User: My target is a PadR-like family transcriptional regulator from Desulfovibrionales, possibly just one domain of it.

Target sequence: MSRKVGGGKPQRYVQPSLLMALSDGSSYGYQLIQLIGEYGFLRGDVPPGMIYRHLRQMDEEGVVESRWDSEGDGPAKRVYSITPEGLEILEAWIIHMERQRDALDNFIKRYKKQN

Starting 63-residue minibinder: EEAIREIAAEMSGDDARRFRRLLRRLRRKARRNGTSVNFARIISAYRSGGPEVLFVLMERLLQ

A model of the two together, with the target as the first chain:
Amino acid sequence: MSRKVGGGKPQRYVQPSLLMALSDGSSYGYQLIQLIGEYGFLRGDVPPGMIYRHLRQMDEEGVVESRWDSEGDGPAKRVYSITPEGLEILEAWIIHMERQRDALDNFIKRYKKQN
Amino acid sequence: EEAIREIAAEMSGDDARRFRRLLRRLRRKARRNGTSVNFARIISAYRSGGPEVLFVLMERLLQ
Repeated sequence: MSRKVGGGKPQRYVQPSLLMALSDGSSYGYQLIQLIGEYGFLRGDVPPGMIYRHLRQMDEEGVVESRWDSEGDGPAKRVYSITPEGLEILEAWIIHMERQRDALDNFIKRYKKQN
Repeated sequence: EEAIREIAAEMSGDDARRFRRLLRRLRRKARRNGTSVNFARIISAYRSGGPEVLFVLMERLLQ
């Protein structure tokens, strides 16, 4: 990573955003795309195909799991769920973010104290 | 596995040394518990969050 400002590229935050969205329950792929857009990390155009590639990779890594859901009247839909392994990664991300928040807060306070 | 070696090779010297120390401790803990280290989770954390998130994960897994 060559940048520290703003936490790098938006794609870096796709995984933790997906894990956060799934931490409260199972969800369908296109609902996840909409939900993670609300977190404020993924401003700009993140193509749905990139999100599905992340979900596939995360499934292969065992941090999420997926299954087909044929309940309801429509065509079968893929349902994603977070795994215990994924929850541990999400928690590690939260701790990292807390450290970054504290560093930013201290930096801003120093400027405001000077002025 | 081979992905673990790639992770260590990508890191700076200090980070690579820390990674190797933490990995040895994880393997030792797993042997004591009769389990194995879940390398896929380590790879996943590094791929998305780099060493900063990976080391937090590894430290949490140790205690």

Where does it sit?

Model: On a mostly helical site. Binder helices 3 and 4 cover target Ile89, Ala92, Trp93 and Ile95, along with polar Gln15 and acidic Glu61, Glu85, Glu88 and Glu91. All structures and binding effects here are computed, not measured.

User: What do binder mutations Arg41Asn, Ser48Asn and Val53Gln do in the first round?

Model: They bring a large predicted loss, with no reliable pose. Ser48 originally hydrogen-bonds to target Gln15 and Trp93, while Val53 lies against target Ala92, Trp93 and His96, where polar glutamine probably fits poorly.

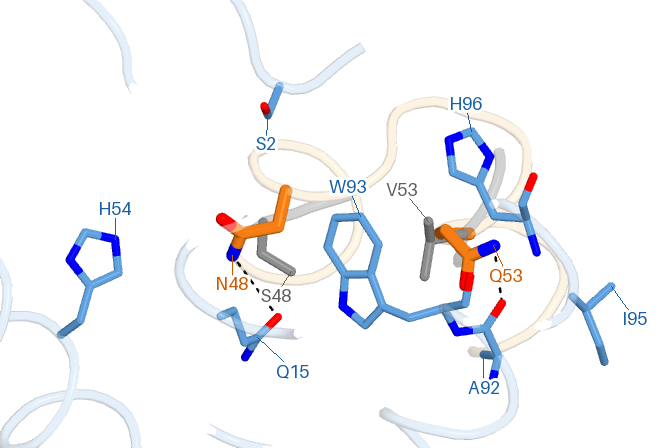
Val53Gln and Ser48Asn near target Gln15 and Trp93, with old side chains gray, new ones orange and target residues blue. Dashes in these pictures mark polar contacts in a single prediction; the text follows the consensus of the predictions, so the two can differ.

User: And Arg41Lys, Ser44Thr and Gly49Asn?

Model: The predicted effect is negative. Lys41 pairs with target Glu88 and Asn49 hydrogen-bonds to target Trp93, but the binder shifts, and Thr44 lacks serine's hydrogen bonds to target Gln15 and Glu61.

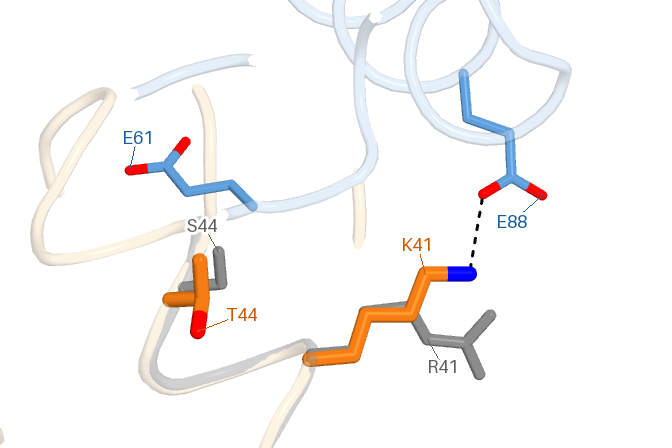
Ser44Thr and Arg41Lys with target Glu61 and Glu88.

User: What about Ala40Leu with Gly49Lys?

Model: A large predicted loss follows, leaving placement uncertain. Ala40 rests against target Glu61 and Gly49 grazes target Arg12 and Trp93, so long replacements may lack room.

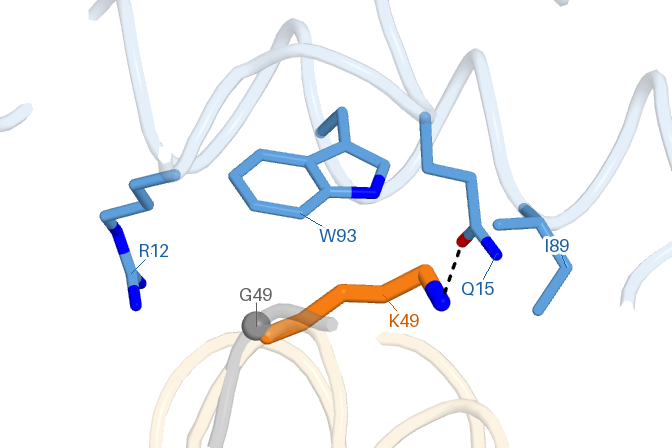
Gly49Lys near target Arg12 and Trp93.

User: Arg41Lys with Ser44Ile?

Model: The predicted effect is neutral, so the parent sequence stays. Serine's hydrogen bonds disappear, but Ile44 meets target Ile89 and Lys41 forms a salt bridge with target Glu88, perhaps compensating.

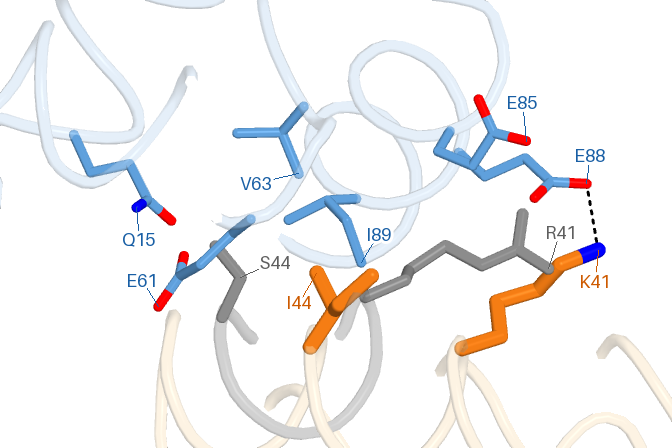
Ser44Ile and Arg41Lys near target Glu61, Glu88 and Ile89.

User: How do Arg41Leu and Ser44Asp fare?

Model: They give a predicted loss. Leu41 keeps arginine's contacts with target Glu85 and Ile89. Asp44 still hydrogen-bonds to target Gln15, but probably repels target Glu61, serine's other partner.

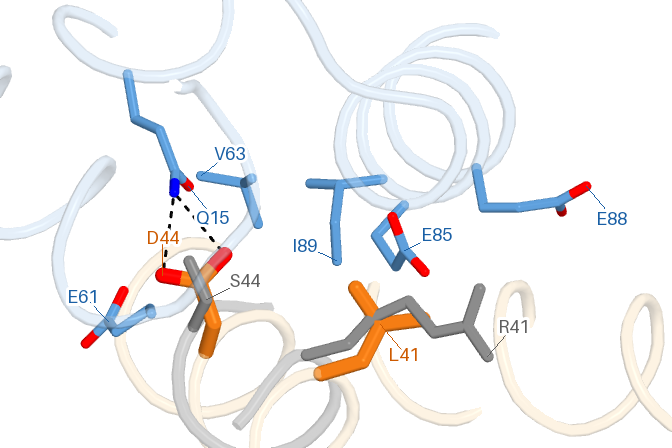
Ser44Asp and Arg41Leu with target Gln15, Glu61 and Ile89.

User: Ala45Lys plus Ser48Asn?

Model: The predicted effect is strongly negative, and no dependable pose emerges. Lysine puts bulk and charge where alanine touches hydrophobic target Ile89, while asparagine may disrupt Ser48's hydrogen bonds.

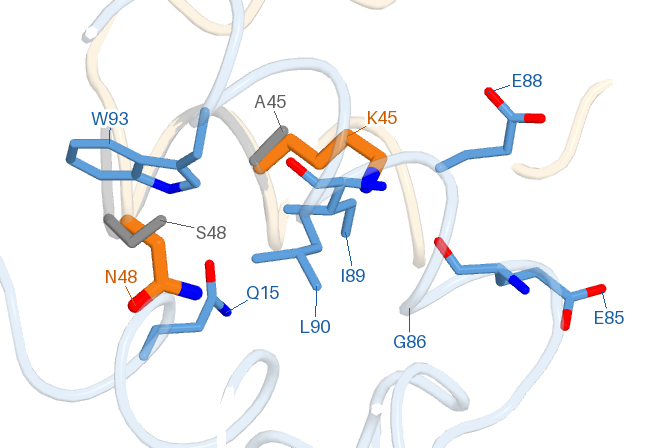
Ser48Asn and Ala45Lys near target Gln15, Ile89 and Trp93.

User: What happens with Ser44Asn, Arg47Thr and Val56Trp?

Model: There is a large predicted loss, with the pose unresolved. Threonine cannot reproduce Arg47's salt bridge to target Glu61, and tryptophan may overfill valine's place against target Ala92 and Ile95.

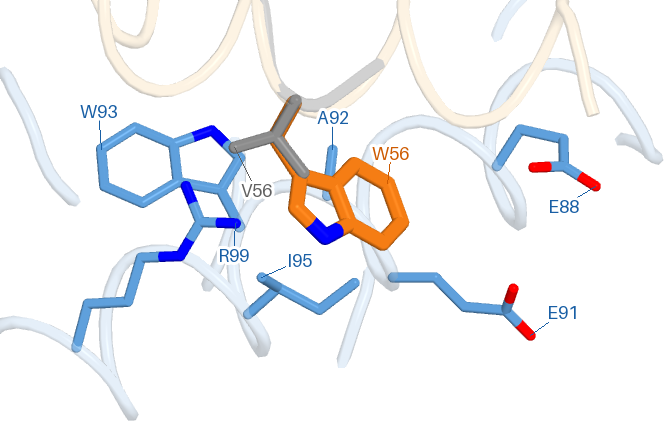
Val56Trp near target Ala92 and Ile95.

User: And Ala40Lys, Ala45Phe and Val53Phe?

Model: This round shows a large predicted loss. No trustworthy pose reveals why, but rings replacing compact Ala45 and Val53 may crowd target Ile89, Ala92 and Trp93.

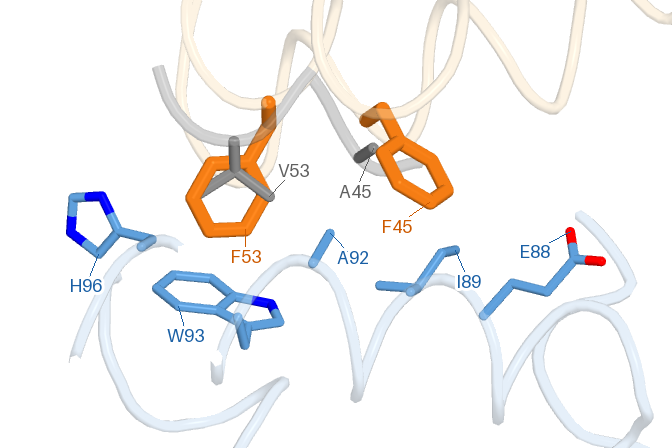
Val53Phe and Ala45Phe with target Ile89, Ala92 and Trp93.

User: Asn38Arg with Ala40Asn?

Model: Predicted binding is about unchanged, and neither is kept. Loop residue 38 goes from brushing target Glu85 to salt-bridging it, perhaps offset by reduced packing on target Glu61 and Ile89.

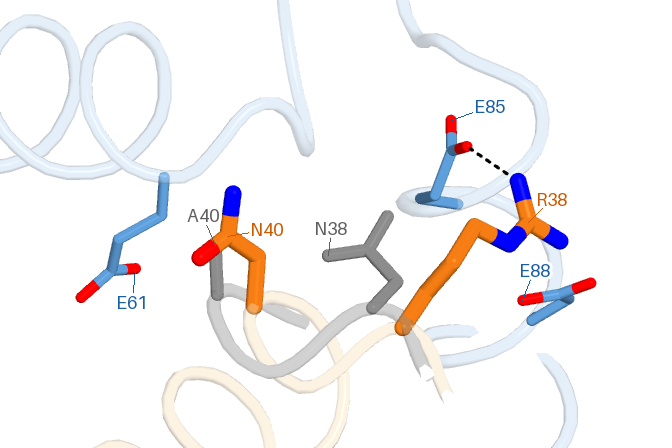
Asn38Arg and Ala40Asn near target Glu61 and Glu85.

User: How about Val53Trp and Arg60Phe?

Model: The predicted loss is large, without a settled pose. Phenylalanine cannot make Arg60's salt bridges to target Glu88 and Glu91, and tryptophan may be too big for Val53's spot.

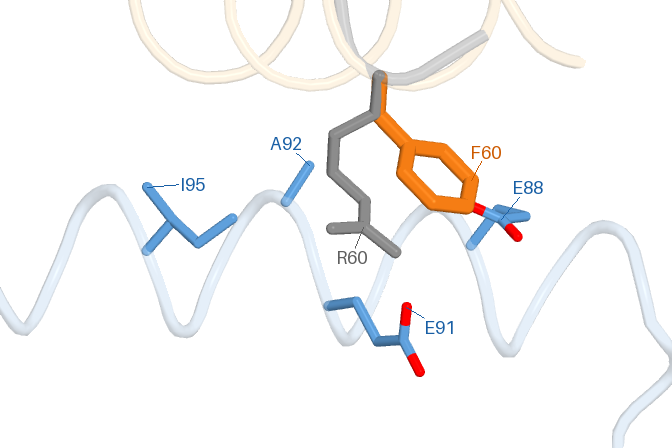
Arg60Phe near target Glu88 and Glu91.

User: Val56Ile with Arg60Gln?

Model: The predicted effect is neutral, leaving the starting design as the parent sequence. Ile56 extends valine's packing to target His96 and Arg99, while Gln60 gives up arginine's salt bridges. The changes may cancel.

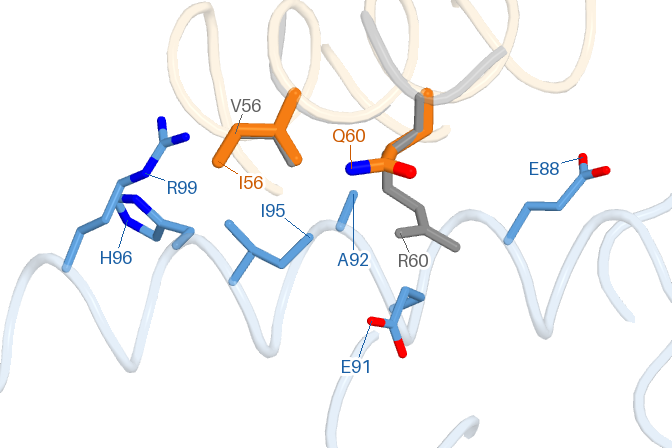
Val56Ile and Arg60Gln with target Glu91, Ile95, His96 and Arg99.

User: Ala3Lys with Val56Ile?

Model: This yields a predicted gain, and both enter the parent sequence. Ile56 retains target Ala92 and Ile95 and adds target His96 and Arg99. Its extra carbon plausibly improves packing, whereas Lys3, in helix 1, has no lasting target contact. Neither mutation is tested alone, however.

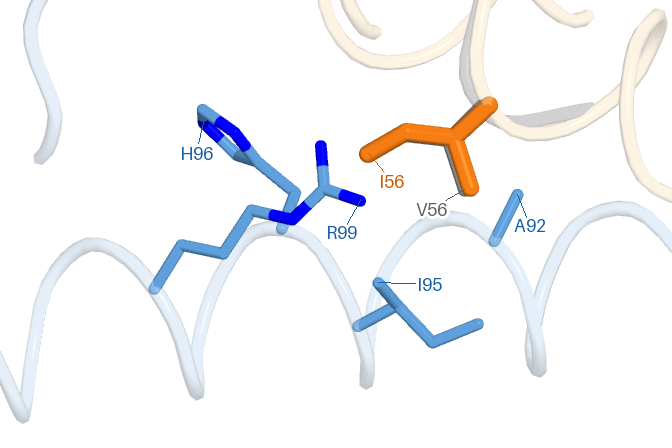
Val56Ile with target Ala92, Ile95, His96 and Arg99.

User: What of Glu52Gln, Val53Lys and Leu57Met?

Model: Their predicted effect is strongly negative, with no clear placement. The original residues cover target Glu88, Ala92, Trp93 and His96. Burying lysine's charge in place of Val53 is one likely cost.

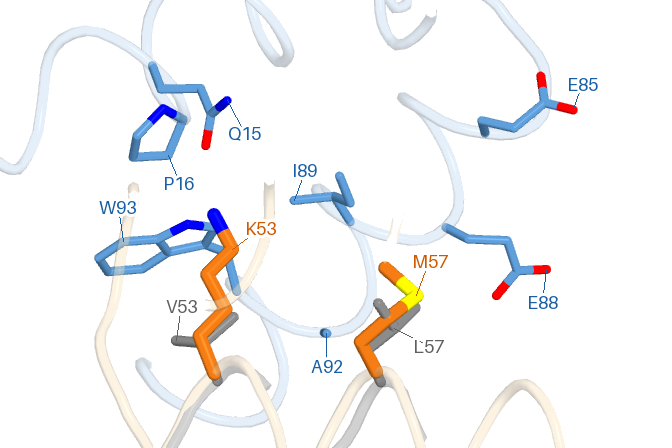
Val53Lys and Leu57Met near target Glu88, Ala92 and Trp93.

User: Glu52Asp and Arg60Pro?

Model: A predicted loss results. Asp52 still touches target His96, but Pro60 drops arginine's contacts with target Glu88, Glu91 and Ile95, and may distort helix 4.

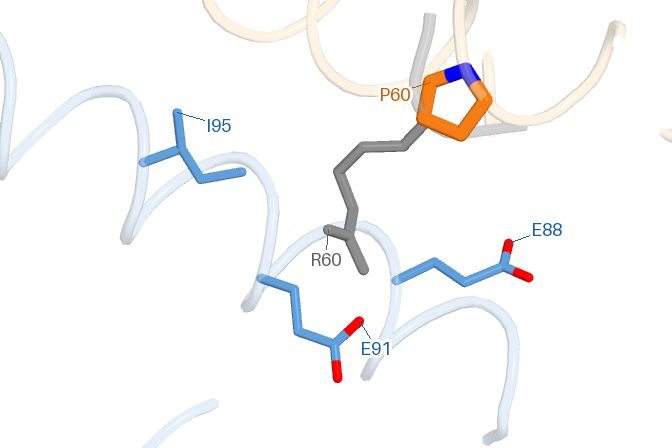
Arg60Pro with target Glu88, Glu91 and Ile95.

User: And Leu26Ile, Arg41Gln and Leu54Ala?

Model: The predicted effect is positive, and all three join the parent sequence. Gln41 preserves packing against target Glu85 and Ile89, adding hydrogen bonds to target Glu88 and the Glu85 backbone, although binder Arg60 loses its bridge to Glu88. The amide seems to suit this acidic edge. Positions 26 and 54 make no persistent target contact, yet could contribute through the fold.

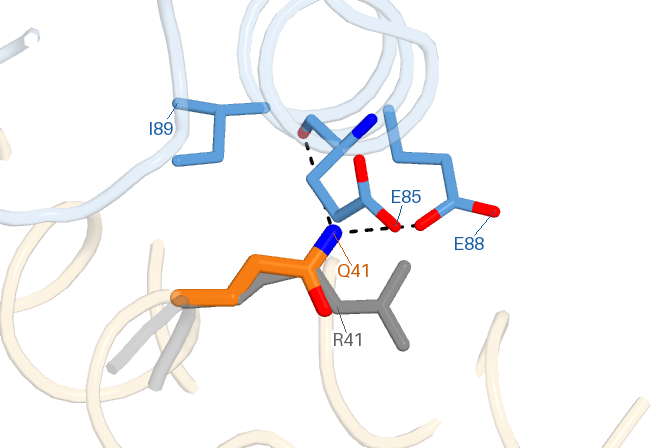
Arg41Gln with target Glu85, Glu88 and Ile89.

User: Gln41Glu, Glu52Lys and Ile56Leu?

Model: Together they cause a large predicted loss, and the pose becomes unreliable. Glu41 probably repels target Glu85 and Glu88, glutamine's hydrogen-bond partners. The other mutations may disturb packing around target His96.

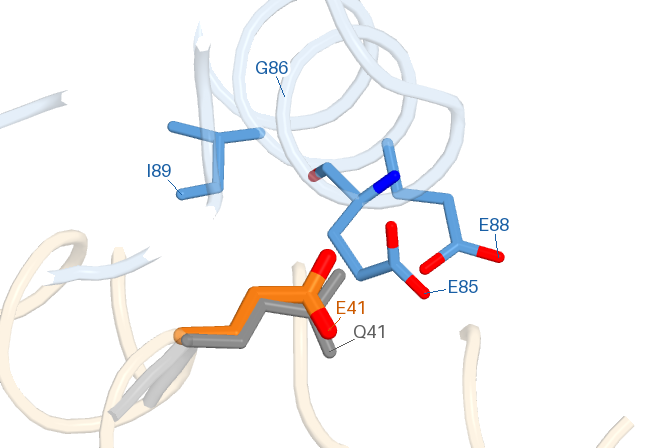
Gln41Glu near target Glu85 and Glu88.

User: What about Gln41Tyr, Val53Leu and Leu61Lys?

Model: The predicted effect is negative. Binder Tyr41 and Lys61 both engage target Glu88, but the backbone hydrogen bond to target Glu85 goes. Leu53 also loses target His96, and binder Ser48 its bond to target Trp93, suggesting a poorer fit.

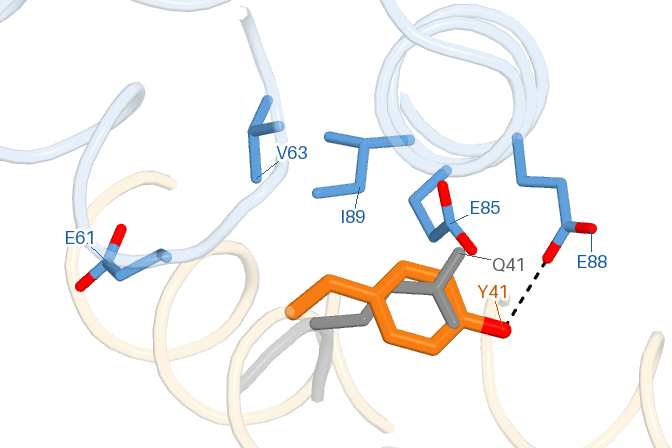
Gln41Tyr with target Glu85, Glu88 and Ile89.

User: Arg47Tyr, Gly49Trp and Val53Trp?

Model: They produce a large predicted loss and no credible pose. Tyrosine removes the charge that pairs with target Glu61, and the tryptophans probably crowd target Trp93.

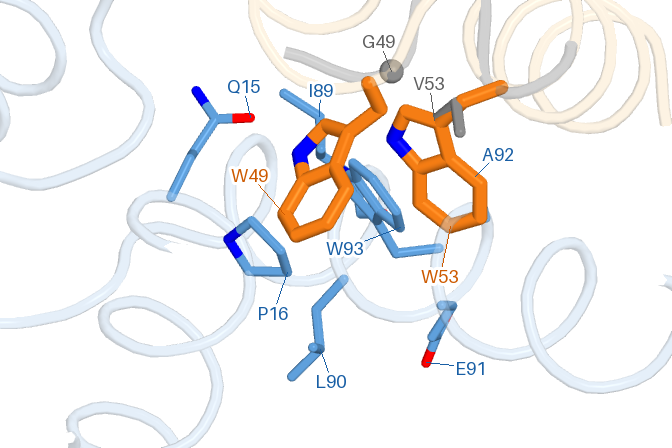
Val53Trp and Gly49Trp near target Ala92 and Trp93.

User: Which design is best overall?

Model: The one carrying Ala3Lys, Leu26Ile, Arg41Gln, Leu54Ala and Val56Ile, a large predicted gain over the start with a confidently modelled interface.

Its sequence: EEKIREIAAEMSGDDARRFRRLLRRIRRKARRNGTSVNFAQIISAYRSGGPEVAFILMERLLQ

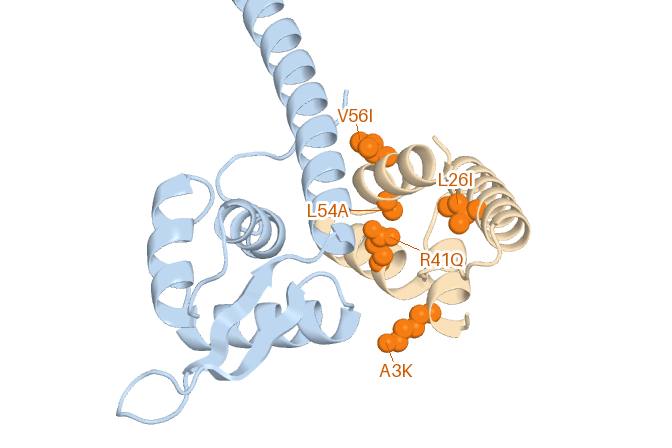
The final complex, with the target pale blue, the binder pale orange and mutated side chains as orange spheres.

User: So what does this target want from a binder?

Model: On helix 4, the predictions favor compact, branched hydrophobic residues: Val53 against target Ala92, Trp93 and His96, and Ile56 reaching target Ile95 and Arg99. Binder Arg60 supplies a positive partner for target Glu91.

On helix 3, they favor neutral hydrogen bonders: Gln41 for target Glu85 and Glu88, and Ser44 and Ser48 around target Gln15, though Ile44 is tolerated alongside Lys41. Binder Arg47 pairs with target Glu61, while binder positions 40, 45 and 49 stay small.

They disfavor acids at 41 and 44, aromatic or polar residues at 53, and proline at 60. Because mutations always come in groups here, each preference remains an inference.